Student: The target is the archaeal large ribosomal subunit protein eL14: MSAIEIGRVCVKTKGREAGKRCVVVDIIDKNFVIASGPKELTGIKRRRVNINHLEPTEEKINIKRNTTDEEIRELLEKEEKKT
The starting binder is a nanobody, numbered sequentially along its chain: QVKLQESGGGLVQPGGSLRLSCASSVPLASFDDMGWYRQAPGKQRELVAGIDYDGFPDYADSVKGRFTISRDDAKNTVFLQMNSLTTEDTAVYYCNAADDYDGRLRFYWGQGTQVTVSS

The two are predicted to dock like this:
């Protein structure tokens, strides 16, 4: 099972944004993270998210804590490409 | 300047209730997230309840079913209704808000209000 950690791509499981993908960008505590789609890519604005409302995927990008949305978008677009 | 002011704390017996208020100097719509944190002496601050930009509330497991977060945009105020309190709920409770500026979250904190649950 993939872990919820900085750089992990997750799918939201609750709220109006359920089914949309986001990236964990910071860990607040055992119950909450900060996640971003980013908004321009998936529609999910950077915000606090309950860890139990995230389903981790096998996809992870290599980022530092609180990396900008622009950098995240660029890395996600690169990860989807095959060369 | 954004200012958050908590009120409603106090001394209450176990099983009792309190309602905390957090008044904002700016419209609540200016924030992407708001929430309540608490910190007991010698412990780390923990998020107790949050309410996101679409109004969806969420809670730490330790308070789920007992606490209710809500917001009143007309009054620029966020509330935390706390029921069935136990001594483990004793802490300073802090209102927190966040907005997104240039792809980074900015956090705003109130001064805190003491909640003491004691026989």
């Amino acid at each position: 099972m993939s872990a919820i950690e900085i750089g992990r791509v997750c799918v939201k499981t609750k709220g109006r944004e359920a089914g949309k993908r986001c990236v964990v960008v910071d860990i607040i505590d055992k119950n909450f993270v900060i996640a971003s789609g980013p908004k321009e890519l998936t529609g999910i604005k950077r915000r606090r998210v309950n860890i139990n409302h995230l389903e981790p995927t096998e996809e992870k990008i290599n980022i530092k804590r609180n990396t900008t949305d622009e950098e995240i978008r660029e890395l996600l677009e690169k990860e989807e490409k095959k060369t | 300047q954004v200012k958050l002011q908590e009120s409603g704390g106090g001394l209450v017996q176990p099983g009792g209730s309190l309602r905390l208020s957090c008044a904002s100097s700016v419209p609540l719509a200016s924030f992407d997230d708001m929430g309540w944190y608490r910190q007991a002496p010698g412990k780390q601050r923990e998020l107790v309840a949050g309410i996101d930009y679409d109004g969806f509330p969420d809670y730490a497991d330790s308070v789920k079913g007992r606490f209710t977060i809500s917001r009143d945009d007309a009054k620029n105020t966020v509330f935390l209704q706390m029921n069935s309190l136990t001594t483990e709920d004793t802490a300073v409770y802090y209102c927190n808000a966040a907005d997104d500026y240039d792809g980074r979250l900015r956090f705003y904190w109130g001064q805190g209000t003491q909640v003491t649950v004691s026989s």
How does it sit?

Tutor: All structures and binding effects here are computational predictions, with no experimental measurements behind them. The binder lies against the target's basic stretch from K45 to R48. Its D32, D52 and D54 form salt bridges with target K45, R47 and R16, respectively, while its D33 and G103 hydrogen-bond along that stretch. Binder L47 and D58 cover target F32, and binder L105 rests on target I34 and R46. This design is our initial reference, the best so far, to which mutations are added.

Student: Binder Y53 in CDR2 packs against target K45 and R47, and binder D100 in CDR3 sits near the like-charged target D69. Would you expect Y53V+D100R to help engagement?

Tutor: No, it should hinder it. No reliable pose emerges. Losing the aromatic ring may outweigh any relief of repulsion, but the two effects can't be separated.

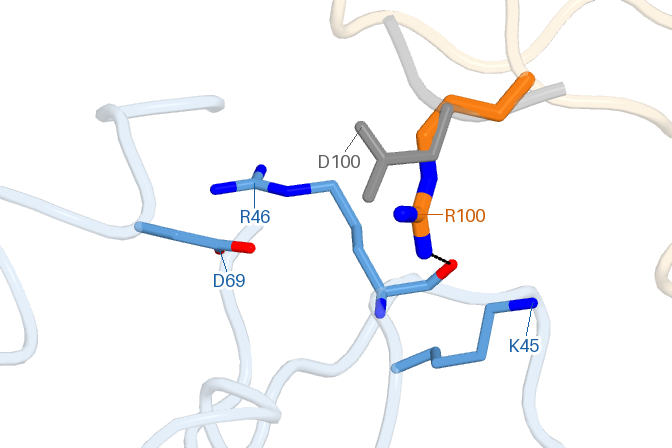
D100R near target K45, R46 and D69, with the old side chain gray, the new one orange and target residues blue. The close-ups each come from a single predicted structure, whose polar contacts are dashed; the description keeps to bonds found in a majority of the models.

Student: Binder M34 in CDR1 grazes target R48, and F56 in CDR2 has no steady contact. Does M34V+F56Y at least equal the reference?

Tutor: Yes, it is predicted to match it, so the reference stays. V34 still grazes R48 and Y56 meets target G15, while binder D33 loses its bond to the R48 backbone.

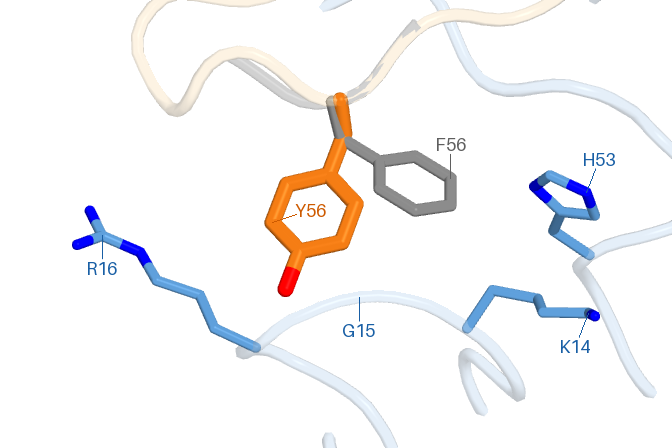
F56Y with target K14, G15, R16 and H53.

Student: Binder D33 in CDR1 packs against target R48 and hydrogen-bonds to its backbone, and binder Y53 lies on target K45 and R47. How is binding affected by D33Y+Y53Q?

Tutor: Negatively, in the prediction, with no dependable pose. Tyrosine may crowd position 33, or the ring at 53 may be missed.

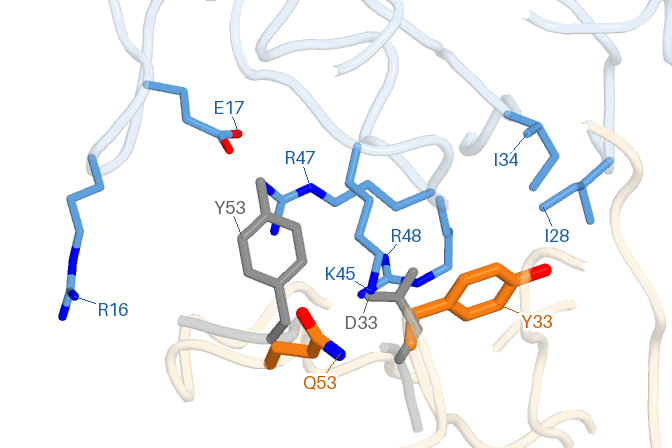
D33Y+Y53Q with target R16, K45, R47, R48 and neighbors.

Student: Besides D33, binder N96 in CDR3 also hydrogen-bonds to target R48, while Y59 in CDR2 brushes target F32 and N50. Tell me if D33P+Y59W+N96Y compromises binding.

Tutor: Yes, predicted binding suffers, and the pose is uncertain. Replacing both polar partners of R48 plausibly hurts, though no mutation is isolated.

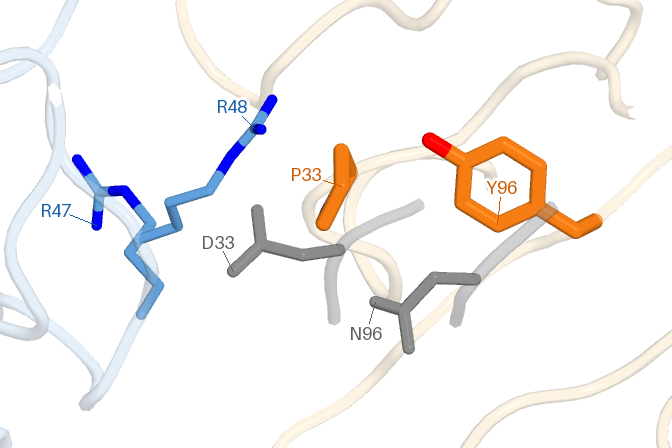
D33P+N96Y beside target R47 and R48.

Student: Would you expect F56Y alone to help, given that binder F56 has no lasting contact?

Tutor: No, predicted engagement seems unaffected, and we keep the reference. Y56 again meets target G15, and binder L105 gains packing on target R47 as binder Y53 loses it. The extra hydroxyl apparently adds little.

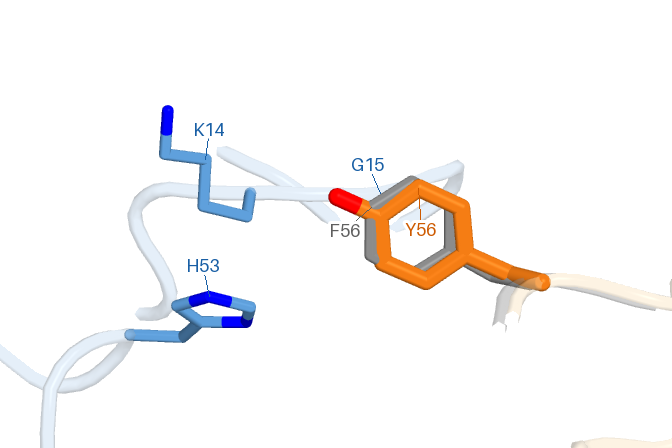
F56Y with target K14, G15 and H53.

Student: Binder D33 holds target R48 through packing and a backbone hydrogen bond. Is D33Q at least as good as the reference?

Tutor: Yes, it is predicted to surpass it, and becomes the reference. Q33 keeps both interactions and also packs against target R47, probably because glutamine reaches further. Binder L47 now touches target R48 too. The gain comes despite binder Y37 losing its hydrogen bond to R48, and binder Y53 and D54 losing their packing on target R47 and R16.

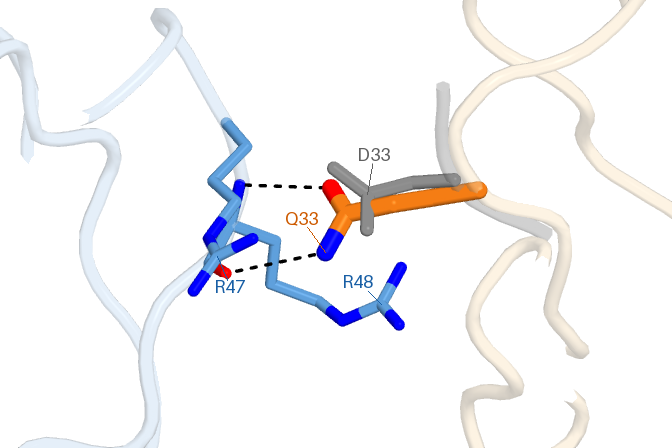
D33Q beside target R47 and R48.

Student: Binder Q33 now spans target R47 and R48, and I51 in CDR2 just skims R48. How does Q33E+I51Q affect binding?

Tutor: Very negatively, by prediction, and no trustworthy pose remains. Position 51 often faces a nanobody's core, so a polar residue might unsettle CDR2, but that is conjecture.

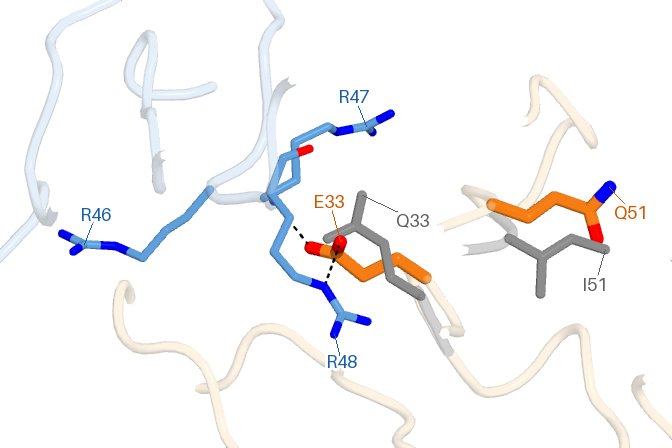
Q33E+I51Q near target R46, R47 and R48.

Student: Take that same Q33, with binder M34, which grazes target R48, and D99 in CDR3, which has no steady partner. Does Q33E+M34L+D99K compromise binding?

Tutor: No, predicted binding is intact but no better, so the reference stands. E33 keeps glutamine's contacts and adds a salt bridge to R48, while L34 and K99 make no stable contact. Glutamate can evidently fit, which casts suspicion on I51Q in the previous design.

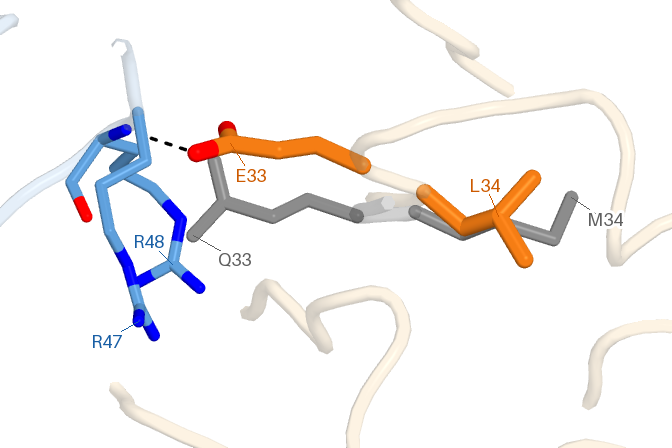
Q33E+M34L beside target R47 and R48.

Student: Binder D32 in CDR1 salt-bridges target K45. In CDR3, G103 makes a backbone hydrogen bond to target R46, which R104 lightly touches. Would you expect D32E+G103L+R104V to help?

Tutor: No, it should hinder engagement badly, and the binder can't be placed with confidence. Glycine may allow a backbone shape that leucine resists, although the other mutations could contribute.

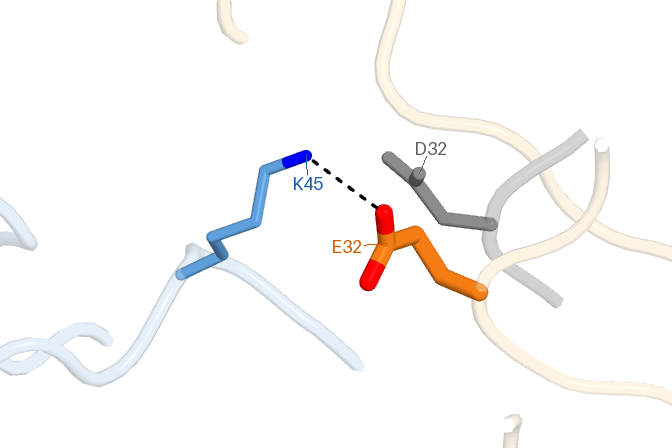
D32E beside target K45.

Student: Binder I51 skims target R48, Y59 brushes target F32 and N50, and L105 in CDR3 packs against target I34 and R46. Does I51Y+Y59D+L105V hold up against the reference?

Tutor: No, it is predicted to fall short. V105 keeps leucine's partners, but Y51 and D59 have no steady contact. Binder L47 loses its backbone bond to target D29, binder D58 leaves target F32, and binder D54 nears the like-charged target E17. That suggests CDR2 and the adjoining framework sit less well.

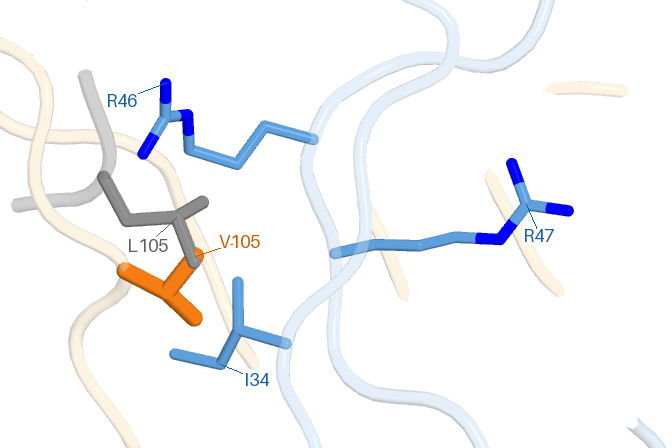
L105V with target I34, R46 and R47.

Student: Binder D32 pairs with target K45, Y59 brushes target F32 and N50, and F107 in CDR3 just reaches target I34. How is binding affected by D32E+Y59F+F107L?

Tutor: Negatively, according to the prediction. E32 retains the salt bridge, F59 still brushes the same residues, and L107 loses touch with I34. Such small contact changes don't really explain the decline.

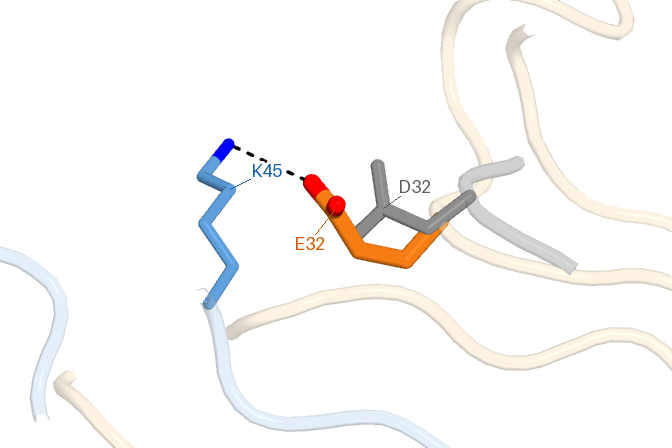
D32E beside target K45.

Student: Binder Q33 lies on target R47 and R48, M34 grazes R48, and P57 in CDR2 has no steady contact. Tell me if Q33D+M34V+P57T compromises binding.

Tutor: Yes, severely in the prediction, with no credible pose. It undoes the glutamine gain, and removing proline may also loosen CDR2. M34V seemed tolerable earlier.

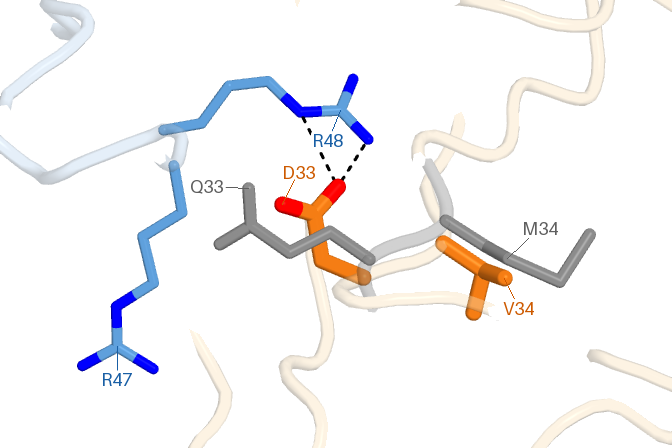
Q33D+M34V beside target R47 and R48.

Student: With binder D32 on target K45 and Q33 on target R47 and R48, would you expect D32R+Q33A to help?

Tutor: No, it should hinder engagement greatly, and no convincing pose appears. Arginine would face a like-charged lysine, and alanine lacks glutamine's reach, so either could be responsible.

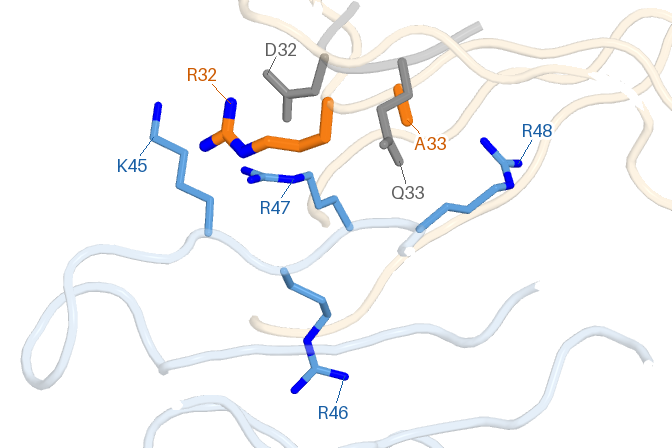
D32R+Q33A along target K45, R46, R47 and R48.

Student: Binder Y59 brushes target F32 and N50, G103 bonds to target R46, and L105 rests on target I34 and R46. Does Y59F+G103T+L105I at least match the reference?

Tutor: No, it is predicted to fall far short, without a settled pose. Both designs replacing G103 fare very poorly, hinting that this loop needs glycine, though neither isolates it.

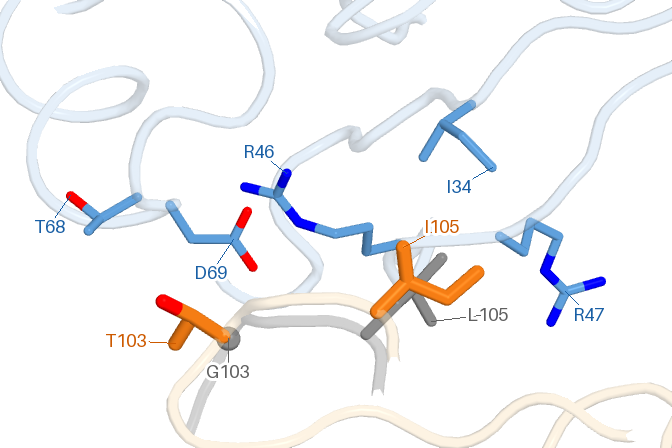
G103T+L105I with target I34, R46, R47, T68 and D69.

Student: In the reference, binder Q33 covers target R47 and R48, D54 in CDR2 has no steady contact, and D100 packs against target K45. How does Q33E+D54E+D100E affect binding?

Tutor: Positively, by prediction, making this the reference. E33 salt-bridges both arginines, E54 packs and forms a salt bridge with target R16, and E100 stays on K45. Binder N96 and R104 gain hydrogen bonds to target R48 and the target N66 backbone, respectively. Glutamate's extra length plausibly helps position 54 reach R16, but the three mutations share the credit.

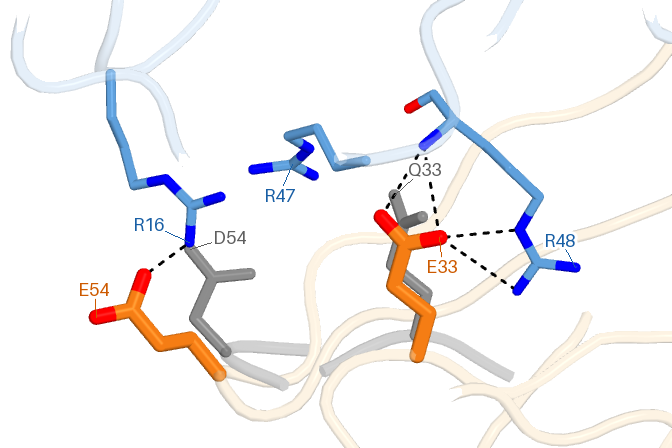
Q33E+D54E with target R16, R47 and R48.

Student: Binder D32 salt-bridges target K45, Y59 now makes a backbone hydrogen bond with target N50, and R104 bonds to the target N66 backbone. Does D32G+Y59F+R104T compromise binding?

Tutor: Yes, predicted binding is much weaker, and the pose is unresolved. Glycine can't form the salt bridge and threonine may not reach N66, either of which could matter.

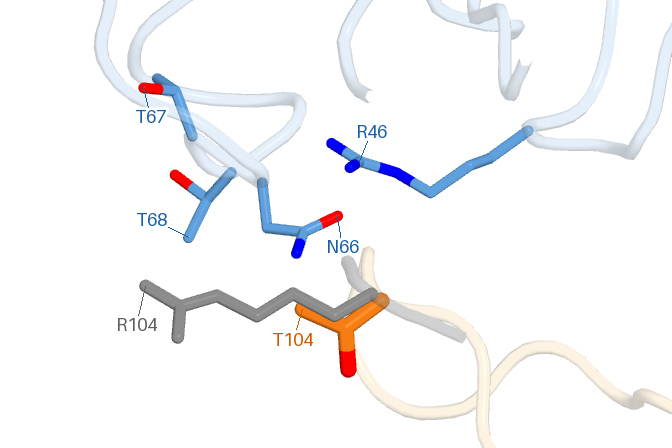
R104T near target R46, N66, T67 and T68.

Student: Binder E33 salt-bridges target R47 and R48, while D99 has no steady contact. Would you expect E33Q+D99K to help?

Tutor: Yes, it should help, and it becomes the reference. Q33 gives up the salt bridges but keeps the packing and the R48 backbone bond, and K99 finds no stable partner. A like-charge approach between binder K64 and target K14 disappears, but so do binder D52's salt bridge to target R47 and binder R104's bond to target N66. The contacts don't clearly explain the gain, though charge at 33 appears dispensable.

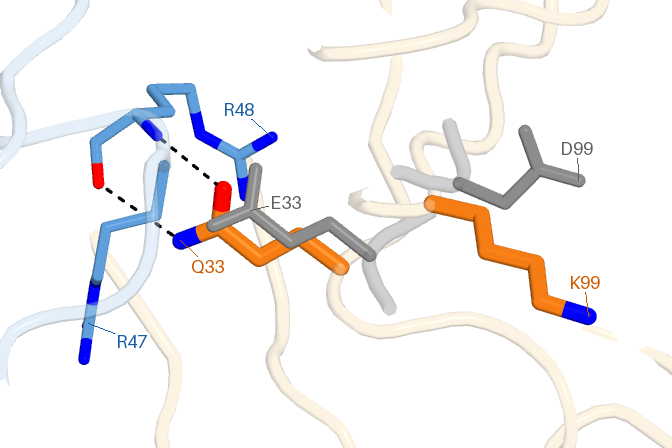
E33Q+D99K near target R47 and R48.

Student: Which design is best overall?

Tutor: That last one, which carries D33Q+D54E+D99K+D100E relative to the start: QVKLQESGGGLVQPGGSLRLSCASSVPLASFDQMGWYRQAPGKQRELVAGIDYEGFPDYADSVKGRFTISRDDAKNTVFLQMNSLTTEDTAVYYCNAAKEYDGRLRFYWGQGTQVTVSS
Its predicted binding is far better than the starting design's, with moderate confidence in the interface.

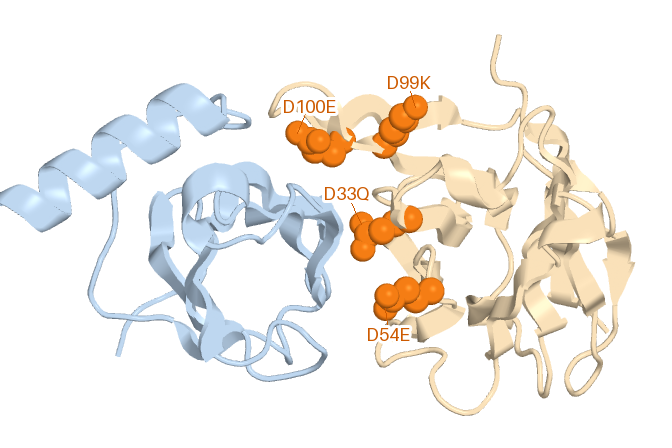
The final complex, with the target pale blue, the binder pale orange and side chains differing from the start as orange spheres.

Student: So what does this target want from a binder?

Tutor: The predictions favor a long polar side chain at binder position 33, lying across target R47 and R48 and bonding to the R48 backbone. Glutamine there is the only gain traced to a single mutation, and glutamate also fits.

Around it, they favor acidic residues facing positive charges: binder D32 and E100 at target K45, and binder E54 at target R16. The best design also keeps binder G103 bonded to target R46, hydrophobic binder L105 and L47 on target I34 and F32, respectively, and binder D58 hydrogen-bonded to target N50.

They lean against short, aromatic or proline residues at binder position 33, and against replacing binder D32, I51, Y53, Y59 or G103. Those warnings are tentative, since they rest largely on mutations made in combination.